Designing a minibinder against a Streptomyces I36 peptidase inhibitor

The surface covered by the binder centres on a strand near the target's N-terminus, bordered by short helices and loops that mix aromatic, polar and charged side chains. The target is a protein of peptidase inhibitor family I36 from Streptomyces sp. CB02923, possibly a single domain of it. Nothing here comes from a binding measurement: every structure and outcome is a prediction.

Target sequence: MGAGPALAAPGAYVTVGYGINACESGKLCLYKDVNHNSRATHAVMLTNRNVNSLSNYEFDNKASSYVNRSGRVVTLYKGQLHKGAEMTLDPGNRARVFPTGWDDTITSIKFH

Starting binder: DEEEEGYNLSPEEQAIQKELREVSRAAHEIMEKSKSKKAKKEAKKMLEKAAKEFERILAEHRAQ

The 64-residue binder has an N-terminal loop and two helices, and begins without a reliable modelled position on the target. Each round changes the template, meaning the best binder so far, and is compared with it.

Round 1. H28Y is predicted to weaken binding. It replaces an imidazole in the binder's first helix with a larger phenol ring. Neither version docks convincingly, so contacts cannot explain the loss, and the starting design remains the template.

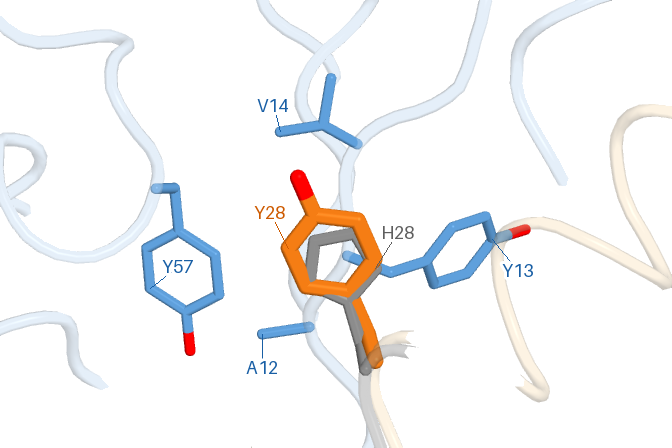
H28Y near target A12, Y13, V14 and Y57, with the old side chain in gray, the new one in orange and target residues in blue. Throughout, dashed lines are the polar contacts of just the one model drawn; only those that persist from model to model count as bonds in the text.

Round 2. With Q14K, the binder is less likely to bind, by the model. A neutral amide early in the first helix becomes a positively charged amine. Neither side chain has a dependable partner, and the change is dropped.

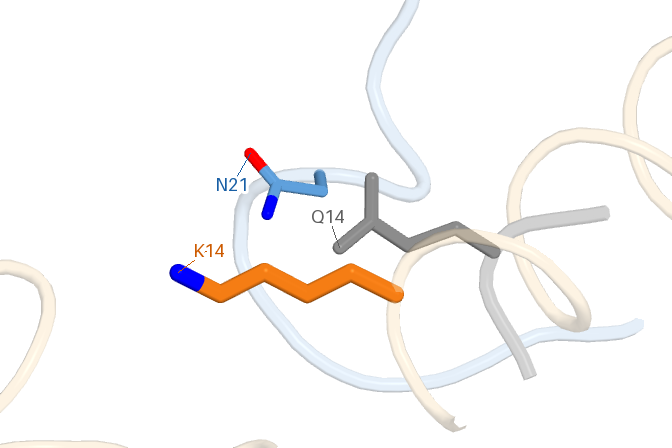
Q14K beside target N21.

Round 3. E32Q is expected to reduce affinity. It removes a negative charge late in the first helix while keeping the side chain's shape. With both placements uncertain, the loss cannot be traced to a particular interaction.

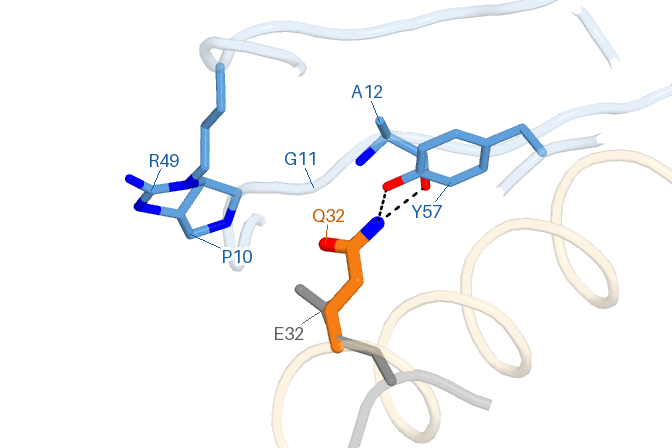
E32Q with target P10, G11, A12, R49 and Y57.

Round 4. For E32R, predicted binding is weaker. Reversing this charge, like neutralizing it, fares worse than glutamate. That may reflect a preference for an acid here, though no reliable interface supports the inference, and binder E32 stays.

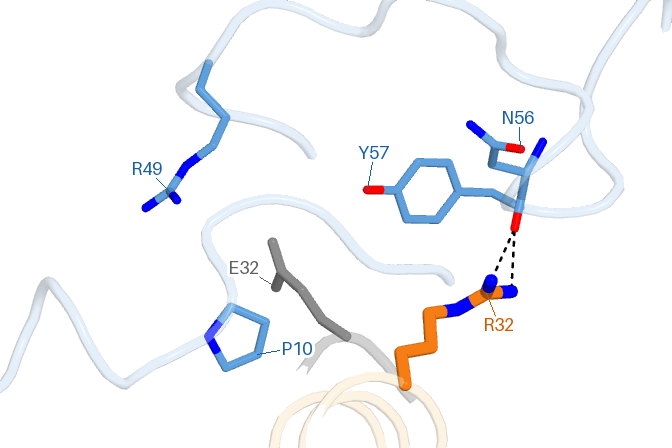
E32R with target P10, R49, N56 and Y57.

Round 5. E5W is predicted to be damaging. It trades an acid in the binder's N-terminal loop for a large indole. Tryptophan can bury considerable surface, but no trustworthy docking emerges with either residue, and it is not kept.

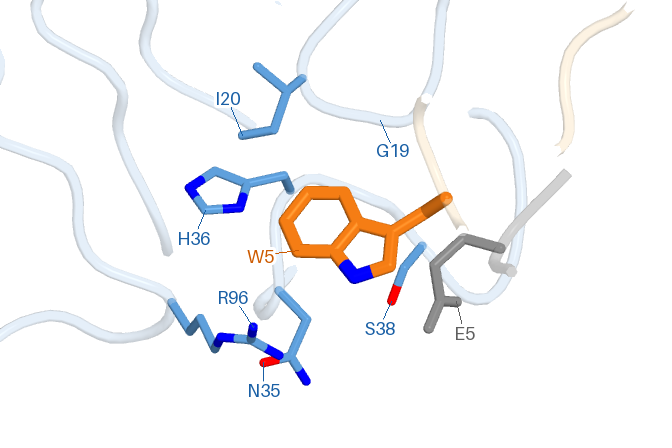
E5W near target G19, I20, N35, H36, S38 and R96, with the old binder laid onto the new pose.

Round 6. N8H makes the binder less likely to bind, by the model. A small amide in the same loop gives way to a polar ring. No contact can be assigned before or after, and the template keeps asparagine.

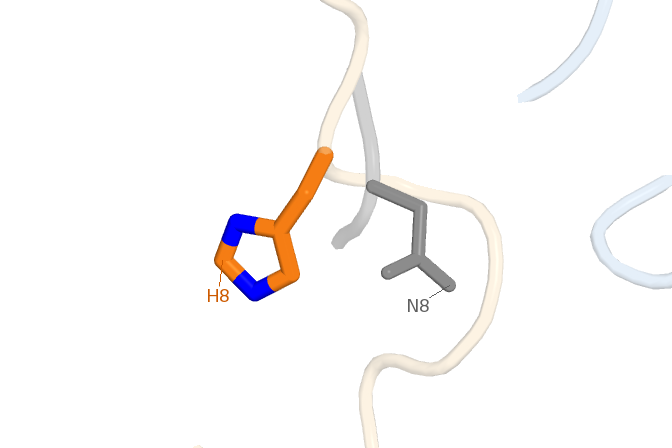
N8H, with no target residue close enough to draw.

Round 7. E13G/E32D/E48Y/E55H is expected to reduce affinity. The set removes three acids across both helices and shortens another. Glycine may also loosen the first helix, but without a settled complex no single change can be blamed, and all are discarded.

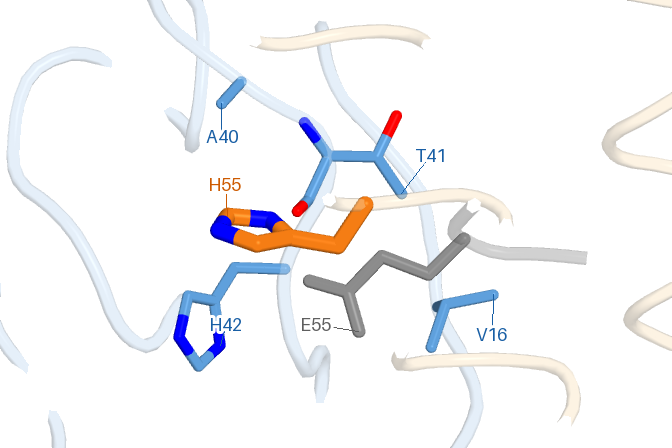
E55H with target V16, A40, T41 and H42.

Round 8. Predicted binding is weaker with E2Q/Q17V/H28R/L47Q. The loop loses an acid, the first helix gains a branched valine and an arginine, and the second exchanges leucine for an amide. Placement stays uncertain, leaving the cause open and the template unchanged.

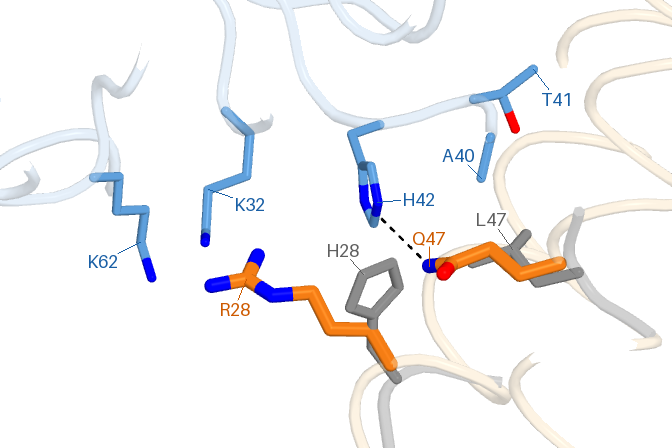
H28R and L47Q near target K32, A40, T41, H42 and K62, with the old binder laid onto the new pose.

Round 9. S24L is predicted to be damaging. Midway along the first helix, a small hydroxyl side chain becomes a bulkier hydrocarbon that cannot form hydrogen bonds. Neither version yields dependable contacts to show which property matters, and serine stays.

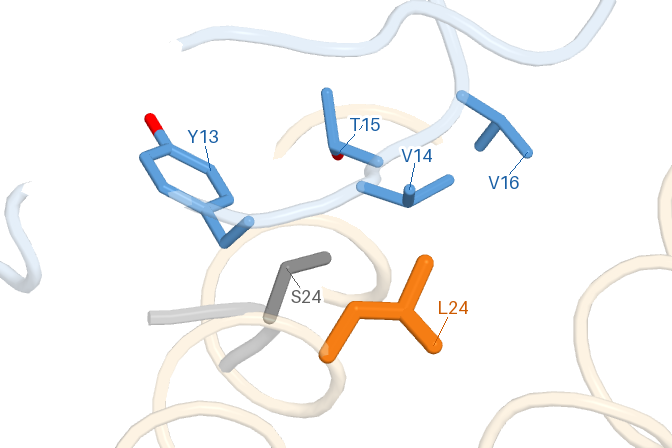
S24L beside target Y13, V14, T15 and V16.

Round 10. Q17E/E32R/E48Q/E55D leaves the binder less likely to bind, by the model. It rearranges charge on both helices and includes E32R, already unfavorable alone. The docking is too uncertain to separate the effects, and the set is dropped.

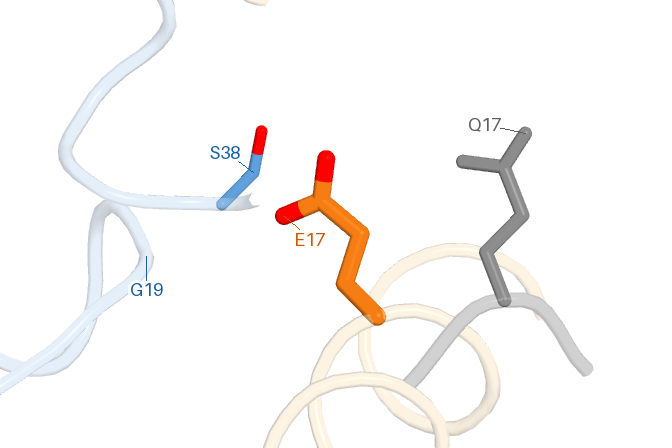
Q17E near target G19 and S38, with the old binder laid onto the new pose.

Round 11. E13Q is expected to reduce affinity. An acid near the start of the first helix becomes an amide. Negative charge often stabilizes that end of a helix, which might matter here, but no interface evidence explains the result. Glutamate is retained.

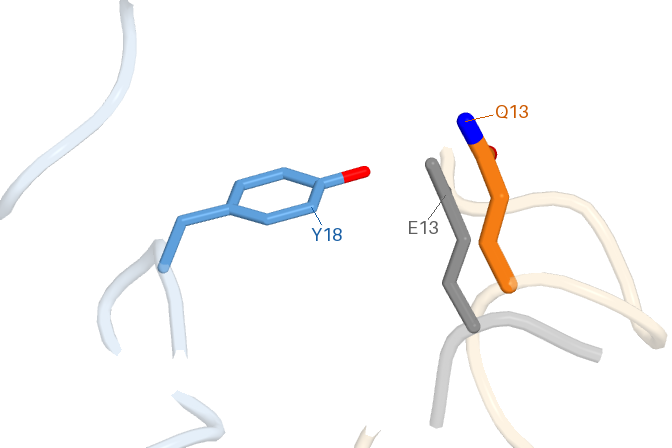
E13Q near target Y18.

Round 12. With E2T/L9H/K44H/L47V, predicted binding is weaker. The loop loses an acid and a leucine, while the second helix loses a lysine and gains a valine, which suits helices less well than leucine. No credible interface appears, so the starting design is still the template.

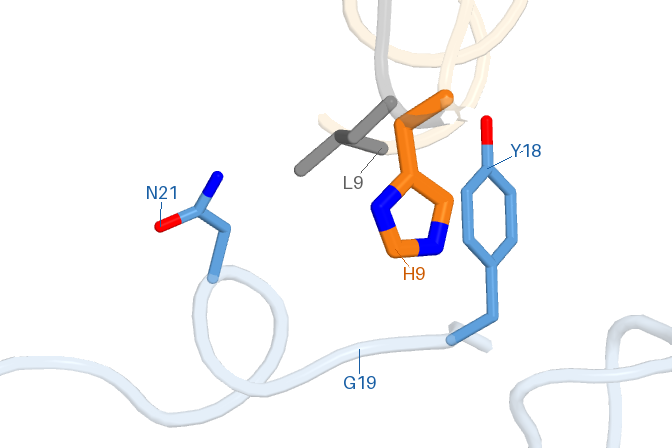
L9H with target Y18, G19 and N21.

Round 13. L20Q makes the binder far more likely to bind, by the model. With leucine at this first-helix position, the binder has no reliable placement. With glutamine it docks, and binder Q20 forms a hydrogen bond to T15 on the target's strand. The two side chains are broadly similar in size, but only the amide can pair with a threonine hydroxyl. That pairing plausibly helps fix the helix along the strand. Because L20Q is made alone, the gain belongs to it, and this variant becomes the template.

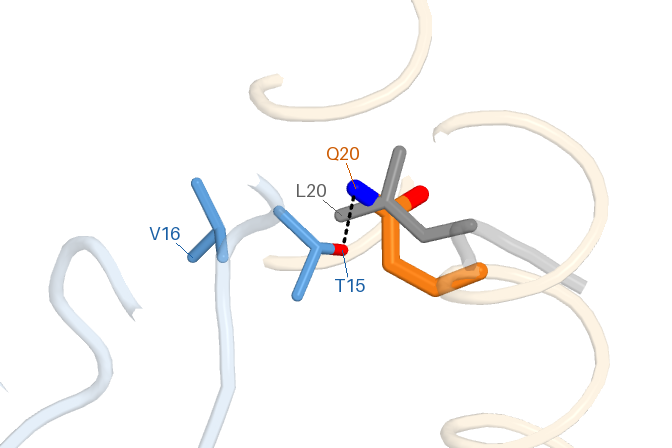
L20Q with target T15 and V16.

Round 14. Q14K/I16L/E22D/H28Y is predicted to be advantageous. All four changes lie in the first helix. Binder K14 rests against target N21 as the glutamine did, while positions 16 and 22 have no persistent target contact before or after. Binder H28 lies against target Y13 and V14 and hydrogen-bonds to the V14 backbone. Tyrosine gives up that bond, keeps the packing and also reaches target Y57. Elsewhere, binder Q20 comes to rest on target V16, and binder E55 leaves it.

Broader aromatic contact could explain the gain, but no variant isolates it on this template. Q14K and H28Y were each unfavorable alone in the starting design, so their effects may depend on the changes around them. All four are carried into the new template.

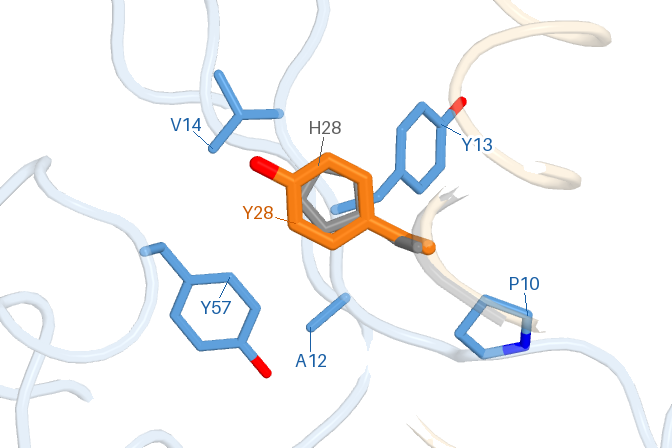
H28Y with target P10, A12, Y13, V14 and Y57.

Round 15. E4K/Q17I/Y28L/E29D is expected to reduce affinity sharply. In the template, binder Q17 hydrogen-bonds to target N21 and the backbone of target Y18, and leans on target A22. Binder Y28 covers target Y13, V14 and Y57, binder E29 meets target P10, and binder E4 only grazes target R96. The variant no longer docks reliably. Isoleucine cannot replace the amide's hydrogen bonds, and leucine and aspartate have less reach than the residues they replace. Any of these could contribute, and none of the four changes is kept.

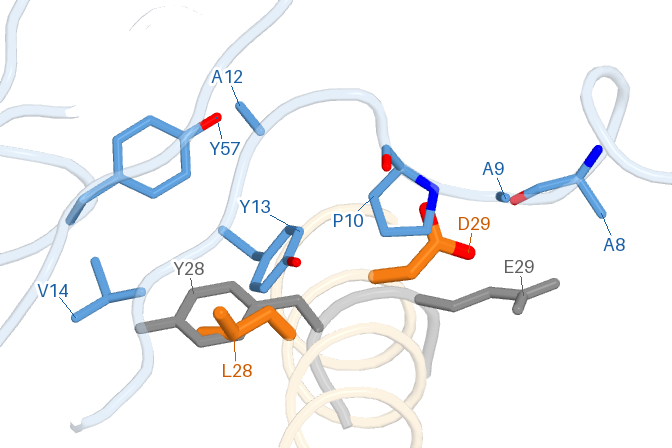
Y28L and E29D near target A8, A9, P10, A12, Y13, V14 and Y57, with the variant laid onto the template's pose.

Round 16. Predicted binding is much weaker for E2P/R21E/A51S/R62N. Before the changes, binder R21 hydrogen-bonds to the backbone of target N21, and binder A51 sits against target V16. Binder R62 both lies on and hydrogen-bonds to target Y18, while binder E2 has no lasting partner. Afterwards the placement is uncertain. Glutamate cannot donate a hydrogen bond as arginine does, serine adds polarity beside a valine, and asparagine may be too short to reach the tyrosine. These explanations cannot be separated, and the template stands.

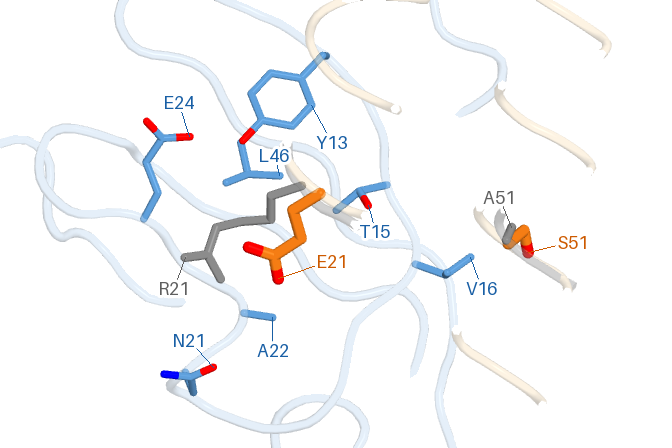
R21E and A51S near target Y13, T15, V16, N21, A22, E24 and L46, with the variant laid onto the template's pose.

Round 17. E19A is predicted to be severely damaging. Binder E19, in the first helix, has no consistent contact with the target, yet the alanine variant loses its reliable docking. The contacts do not explain this. An indirect effect on the binder's charge or shape is possible, and glutamate stays.

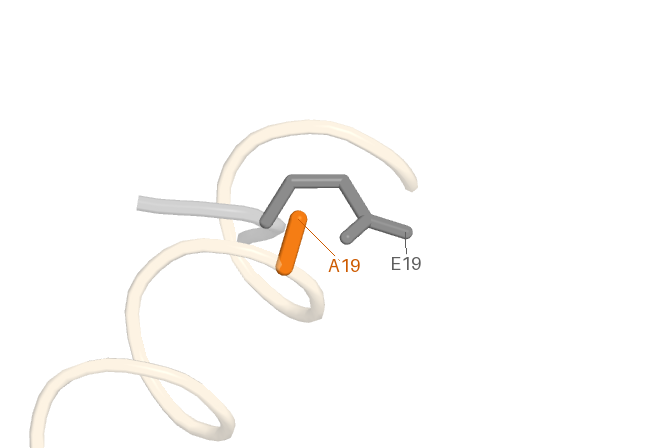
E19A, with the variant laid onto the template's pose and no target residue close enough to draw.

Round 18. With F54Q, the binder is far less likely to bind, by the model. Binder F54 presses against target V16 and T41 from the second helix, whereas glutamine only brushes V16. Binder E55 now meets target T41, and binder R62 exchanges its hydrogen bond to target Y18 for one to the backbone of target S38. The bond from binder Q20 to target T15 also disappears. The ring therefore seems to supply nonpolar packing and to help keep both helices in position. The change is rejected.

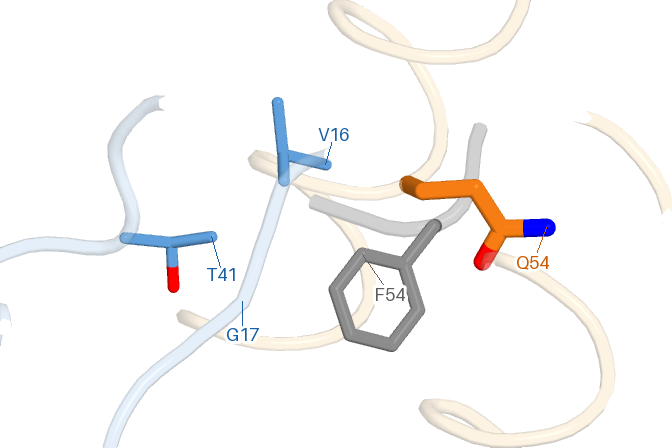
F54Q with target V16, G17 and T41.

The best design overall is the round 14 template, carrying Q14K/I16L/L20Q/E22D/H28Y. Its modelled interface is well defined, and its predicted binding is much stronger than that of the start.

Final binder: DEEEEGYNLSPEEKALQKEQRDVSRAAYEIMEKSKSKKAKKEAKKMLEKAAKEFERILAEHRAQ

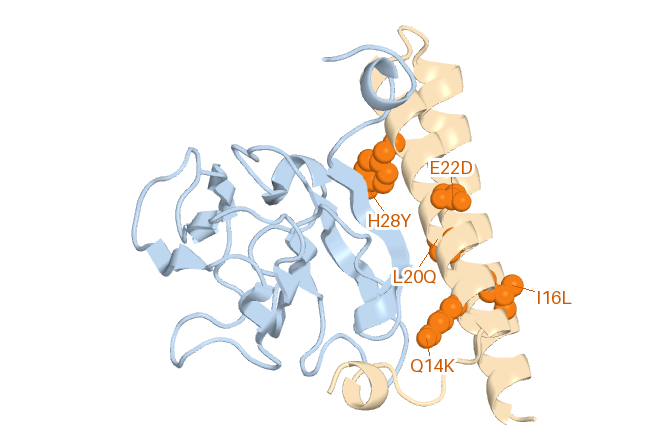
The final complex, with the target pale blue, the binder pale orange and side chains that differ from the start as orange spheres.

The predictions favor a binder that pairs polar groups with the target's T15 and covers the neighboring V16 with nonpolar ones. Single changes give the clearest support for an amide at binder position 20 and an aromatic ring at 54. Binder S24 also hydrogen-bonds to target T15, while the small binder A51 adds packing on target V16.

Support for the surrounding positions rests mainly on grouped changes and modelled contacts. These favor an aromatic residue at binder 28 against target Y13, V14 and Y57, an amide at 17 for the target's Y18 backbone and N21, and long hydrogen-bond donors at 21 and 62. Binder L9 and L58 also cover target Y18. Salt bridges join binder R25, E32 and K44 to target E24, R49 and E58, respectively.

The predictions argue against leucine at binder 20, glutamine at 54, and sets of changes that strip the donors or shorten the packing side chains. They also favor keeping binder E19, even though it has no steady partner on the target.